Scientist: The target is an AcrR family transcriptional regulator from Pseudomonadota, with this sequence: MPPRSYVSPARSAAAAETRERVIEAASRTLRDESIARFSLDTVAKAAGVTRLTVYNQFGSRRGLLEAVFDEIARHGGLQQLADAMTMADPRAALDRMVEIFCGFWSRDSAVGRLHDAMATDPEFAEAVRERNERRRRGVTALIDRIAGKSASPQARKDAVDLIFALTSYPTFASLSAGRSGDEVCRVVQAACHAALAPLSLSNPSS

The starting design is a 74-residue minibinder: SKKKKKKAARNLAASFFPFEQAWIRVKEVAERILKQSDGDNEDGKVLREVFEALEEYFEEEFEKFLERLKEAAQ

How does it sit?

Colleague: Two helices lie against a largely helical surface of the target. On the binder's first helix, Val26, Val29 and Ile33 meet target Ala165, Asp158 and Pro198, respectively. On the second, Val46, Leu47 and Val50 cover a hydrophobic patch that includes target Leu162, Leu166, Leu175 and Ala191. Every structure and outcome here comes from computer prediction, with nothing measured in an assay.

Scientist: The first round puts arginine in place of the binder's Pro18 and alanine in place of Arg25. What do the original residues touch?

Colleague: Pro18 has no lasting contact, while Arg25 sits near the target's positively charged Arg136 and Lys157. Predicted binding is improved, and this becomes the working design. Neither new residue engages the target, though binder Phe51 gains target Leu162. Relief of charge repulsion or removal of a helix-straining proline could explain the gain.

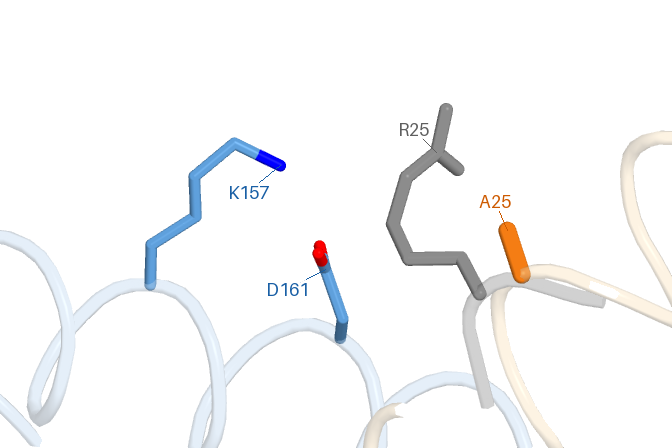
Alanine in place of Arg25 near target Lys157 and Asp161, with the old side chain gray, the new one orange and target residues blue. Each close-up shows one of several predicted models, with close polar atoms joined by dashes; the discussion ignores those that don't recur across predictions.

Scientist: What about glycine in place of Gln36 and phenylalanine in place of Tyr57?

Colleague: Gln36 grazes target Pro198 and Leu201; Tyr57 rests against target Pro170 and Ser174. The pair scores far below the working design. Gly36 loses its contacts, Phe57 keeps only Pro170, and binder Ile33 loses target Ala195. Glycine may loosen the first helix, but this round cannot separate the substitutions.

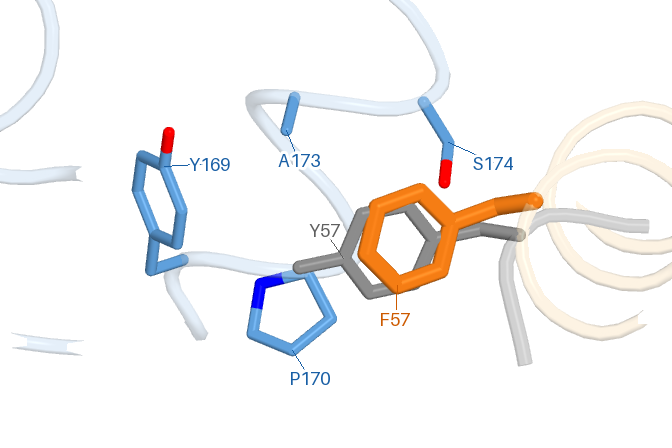
Phenylalanine in place of Tyr57, beside target Tyr169, Pro170, Ala173 and Ser174.

Scientist: And threonine in place of Val29, with aspartate in place of Ser37?

Colleague: Val29 lies against target Asp158, and Ser37, in the binder's loop, against target Pro198. This is expected to reduce affinity sharply. Thr29 retains its contact, but Asp37 lets go. Added polarity may suit both spots poorly.

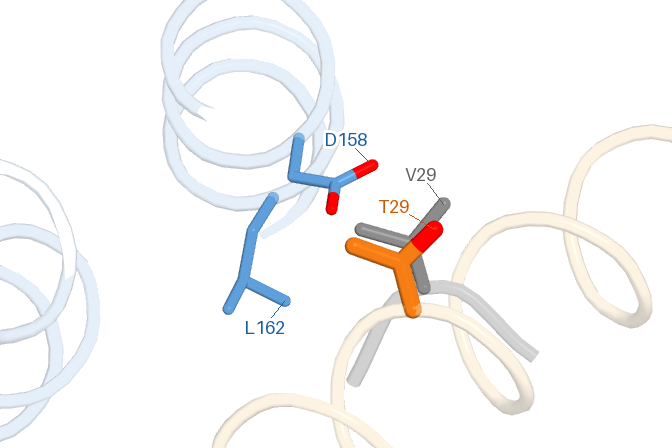
Threonine in place of Val29, near target Asp158 and Leu162.

Scientist: Suppose leucine goes in place of Val46, Phe58 and Phe65 together.

Colleague: Val46 nestles against target Val187, Ala190 and Ala191. Phe58 only brushes target Pro170, and Phe65 makes no regular contact. Predicted binding is greatly reduced. Leu46 loses Ala191, while Leu58 and Leu65 lightly touch Pro170 and target Ala119, respectively. Leucine may fit worse than compact valine, or the phenylalanines may support the binder's fold.

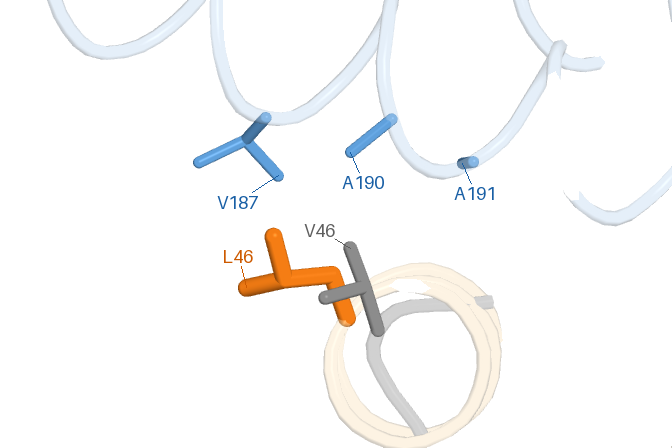
Leucine in place of Val46, facing target Val187, Ala190 and Ala191.

Scientist: How about lysine in place of Val29 and tyrosine in place of Ile33?

Colleague: Both originals touch target Asp158, and Ile33 also reaches target Leu162, Ala195 and Pro198. The variant scores well below the working design. Lys29 forms a salt bridge with target Asp161 but approaches the like-charged Lys157. Tyr33 keeps its neighbors and hydrogen-bonds to the Ala195 backbone. However, binder Ala30 and Leu47 lose Leu162, and Val46 loses target Val187, suggesting that the larger side chains disturb the surrounding fit.

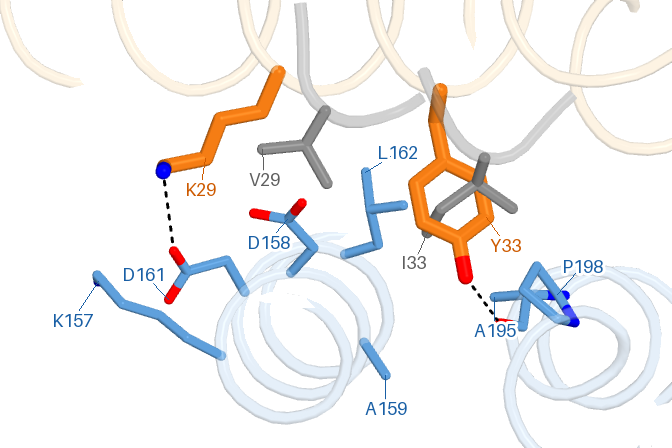
Tyrosine in place of Ile33 and lysine in place of Val29, among target residues including Lys157, Asp161, Leu162 and Ala195.

Scientist: Take phenylalanine in place of Gln36 and valine in place of Leu47.

Colleague: Gln36 skims target Pro198 and Leu201, whereas Leu47 sits among target Leu162, Leu166, Ala191 and Ala194. Predicted binding falls steeply, and no reliable placement of the binder emerges. Valine may be too short for that patch, though Phe36 could also be responsible.

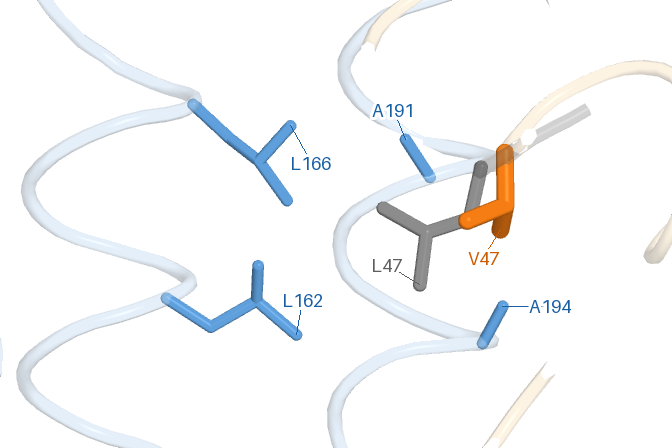
Valine in place of Leu47, with target Leu162, Leu166, Ala191 and Ala194.

Scientist: What comes of tyrosine in place of Phe51, histidine in place of Leu54 and phenylalanine in place of Tyr57?

Colleague: On the target, Phe51 touches Leu162, Leu54 touches Pro170 and Thr171, and Tyr57 touches Pro170 and Ser174. The combination is expected to reduce affinity. Tyr51 disengages and His54 keeps only Thr171, although Phe57 adds target Ala173. The more polar groups at 51 and 54 may be the cost on this mostly nonpolar surface.

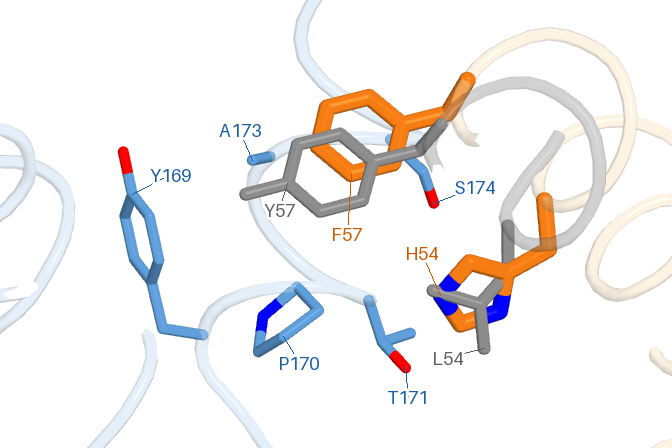
Phenylalanine in place of Tyr57 and histidine in place of Leu54, around target Pro170, Thr171, Ala173 and Ser174.

Scientist: Now threonine in place of Val26, asparagine in place of Asp43 and, again, phenylalanine in place of Tyr57.

Colleague: Val26 meets target Ala165, Asp43 meets target His193 and Ala194, and Tyr57 still has Pro170 and Ser174. This scores above the working design, so all three carry forward. Thr26 keeps Ala165, Asn43 trades His193 for target Ala190, and Phe57 holds only Pro170. A neutral amide may sit more comfortably beside alanines than a charge does, but no substitution is isolated. Since Phe57 is tolerated here, its earlier partners look likelier to have caused those losses.

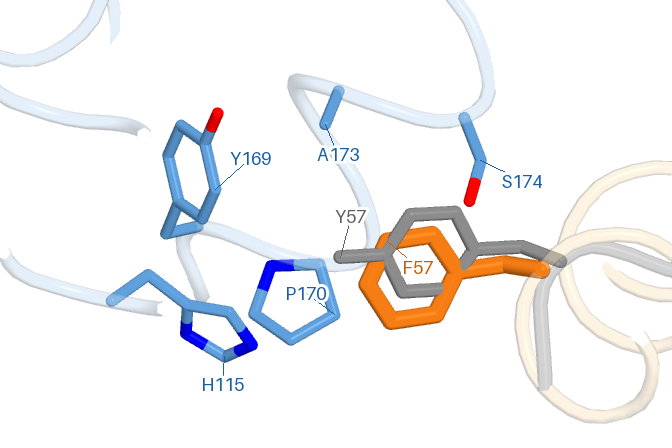
Phenylalanine in place of Tyr57, shown with target His115, Tyr169, Pro170, Ala173 and Ser174.

Scientist: And isoleucine in place of Val29, with valine in place of Ile33?

Colleague: Val29 touches target Asp158; Ile33 spans target Asp158, Leu162, Ala195 and Pro198. Predicted binding is essentially unchanged, and the working design stays. Ile29 adds target Asp161 and Leu162, while Val33 retains only Leu162 and Pro198. One branched hydrophobic residue grows as the other shrinks, so they may compensate.

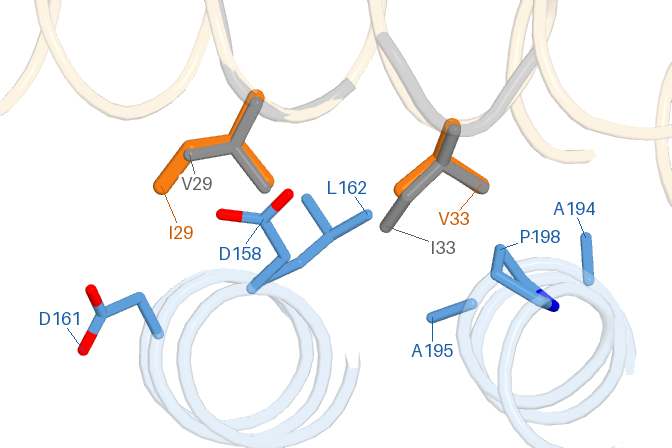
Valine in place of Ile33 and isoleucine in place of Val29, near target Asp158, Asp161, Leu162 and Pro198.

Scientist: What happens with tyrosine in place of Leu12 and threonine in place of Val50?

Colleague: Leu12 makes glancing contact with target Ala119 and Thr120, and Val50 leans on target Leu175. A large loss of affinity is predicted. Tyr12 sits more firmly and Thr50 keeps Leu175, so the contacts alone don't explain it. Burying threonine's hydroxyl against leucine is one possible penalty.

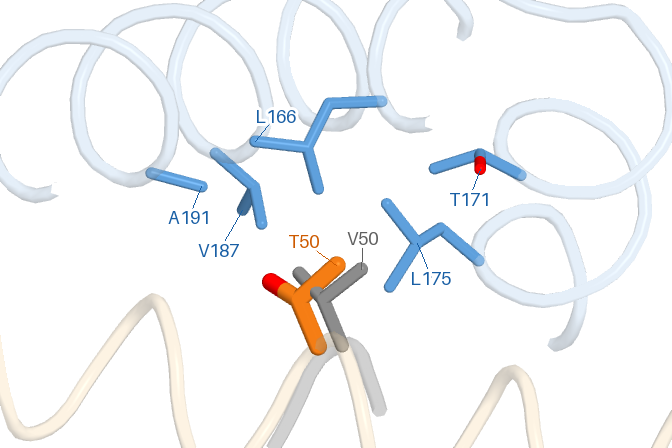
Threonine in place of Val50, among target Leu166, Thr171, Leu175, Val187 and Ala191.

Scientist: Consider tyrosine in place of both Ser15 and Phe57.

Colleague: Ser15 brushes target Met118 and Ala119, and Phe57 rests on target Pro170. The variant scores about level with the working design, which is retained. Tyr15 makes fuller contact with both neighbors, and Tyr57 adds target Ala173 and Ser174. Extra contact at these outlying positions seems to bring little.

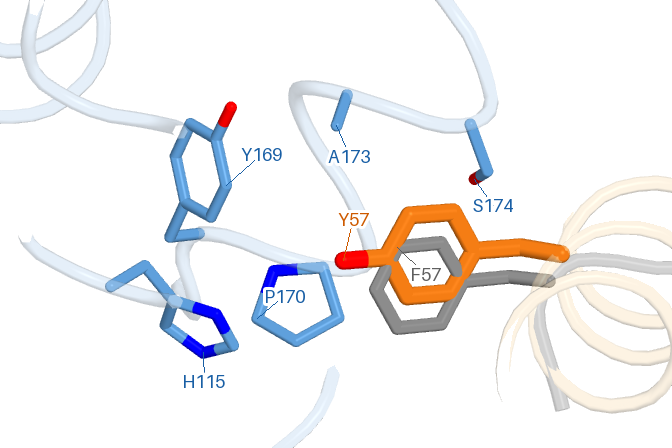
Tyrosine in place of Phe57, alongside target Pro170, Ala173 and Ser174.

Scientist: How does leucine in place of Phe51 fare with methionine in place of Phe57?

Colleague: Phe51 touches target Leu162, and Phe57 target Pro170. The pair is expected to enhance affinity and joins the working design. Leu51 has no persistent target contact, while Met57 reaches both Pro170 and Ser174. Binder Leu47 gains target Ala191, and Ser15 firms up against target Ala119. Slimmer hydrophobic side chains may let the helices settle better, though either substitution could be responsible.

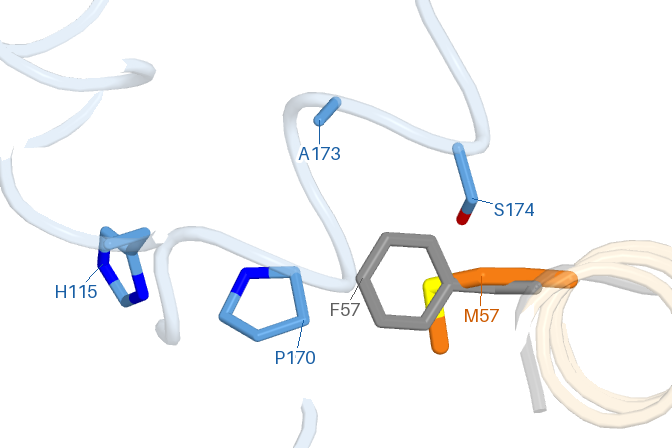
Methionine in place of Phe57, near target His115, Pro170, Ala173 and Ser174.

Scientist: What of phenylalanine in place of Leu47 and lysine in place of Leu54?

Colleague: Leu47 occupies the patch of target Leu162, Leu166, Ala191 and Ala194, and Leu54 meets target Thr171. Predicted binding is strongly reduced, and the binder's position becomes uncertain. The ring may crowd the patch, or the lysine may bring charge into a nonpolar contact.

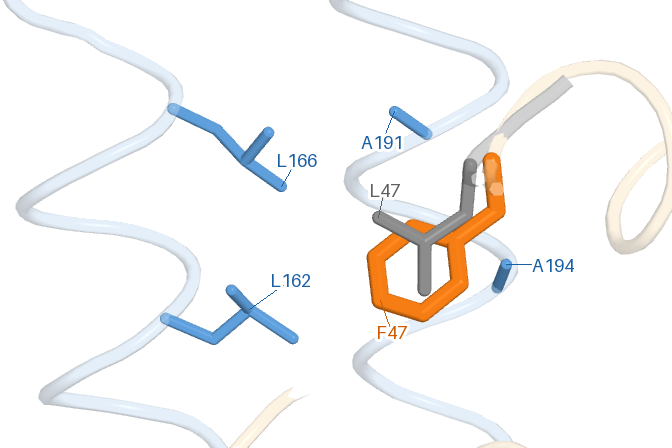
Phenylalanine in place of Leu47, beside target Leu162, Leu166, Ala191 and Ala194.

Scientist: And glutamate in place of Leu47, with phenylalanine in place of Glu49?

Colleague: Leu47 has those same neighbors, while Glu49 has no consistent partner on the target. This scores far below the working design, without a trustworthy bound arrangement. Burying a carboxylate among leucines and alanines is a likely cause. Every replacement of Leu47 accompanies such a result, though always with a second substitution.

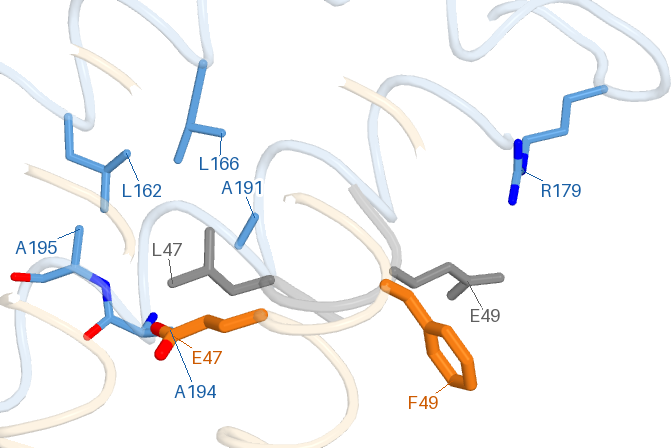
Glutamate in place of Leu47 and phenylalanine in place of Glu49, overlaid on the earlier design's pose near target Leu162, Leu166, Arg179 and Ala191.

Scientist: What about lysine in place of Arg32 and proline in place of Leu54?

Colleague: Arg32 forms a salt bridge with target Asp158, and Leu54 touches target Thr171. Expected affinity is much reduced. Lys32 preserves the bridge, but Pro54 shifts to target Ser174 and binder Val46 loses target Ala191. Proline probably distorts the second helix, although the lysine may contribute.

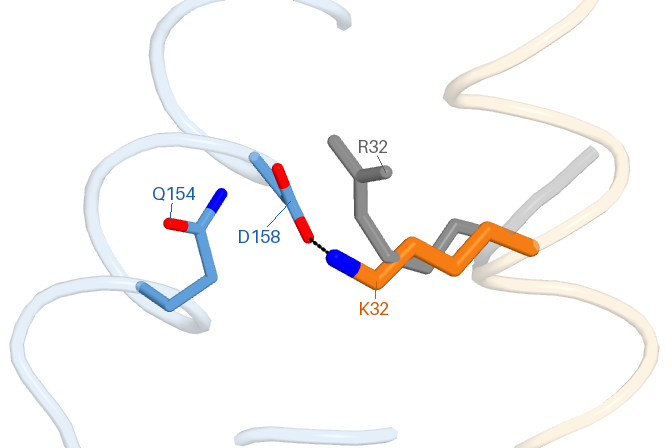
Lysine in place of Arg32, near target Gln154 and Asp158.

Scientist: Which design comes out best overall?

Colleague: The one carrying Arg18, Ala25, Thr26, Asn43, Leu51 and Met57. It scores far above the start and has a confidently predicted interface. Its sequence is: SKKKKKKAARNLAASFFRFEQAWIATKEVAERILKQSDGDNENGKVLREVLEALEEMFEEEFEKFLERLKEAAQ

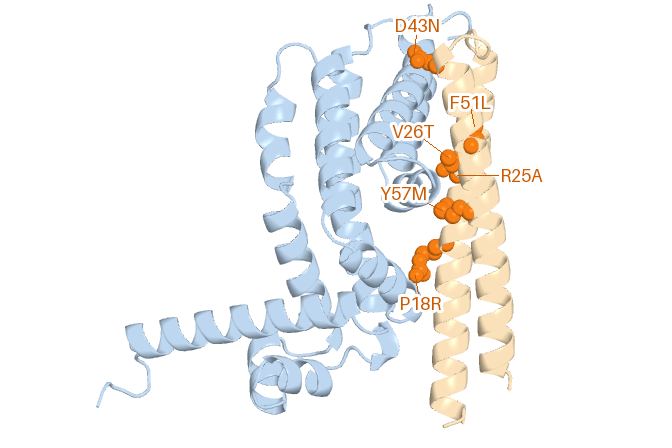
The final complex, with the target pale blue, the binder pale orange and side chains that differ from the start as orange spheres.

Scientist: So what does this target want from a binder?

Colleague: With the caution that substitutions always come in groups, the predictions favor a closely fitted hydrophobic center: binder Leu47 against target Leu162, Leu166, Ala191 and Ala194, flanked by compact valines at 46 and 50, with leucine at 54. On the first helix, they favor branched hydrophobic residues at 29 and 33, and retain Arg32 opposite target Asp158. Uncharged residues at binder positions 25 and 43 appear helpful, as does pairing Leu51 with Met57, although 57 also tolerates aromatic rings.

The changes to avoid, by these predictions, are charge or altered size at 47, polar groups at 29, 50 or 54, and glycine or proline within the contacting helices. Extra contacts seem worth little when they disturb the central fit.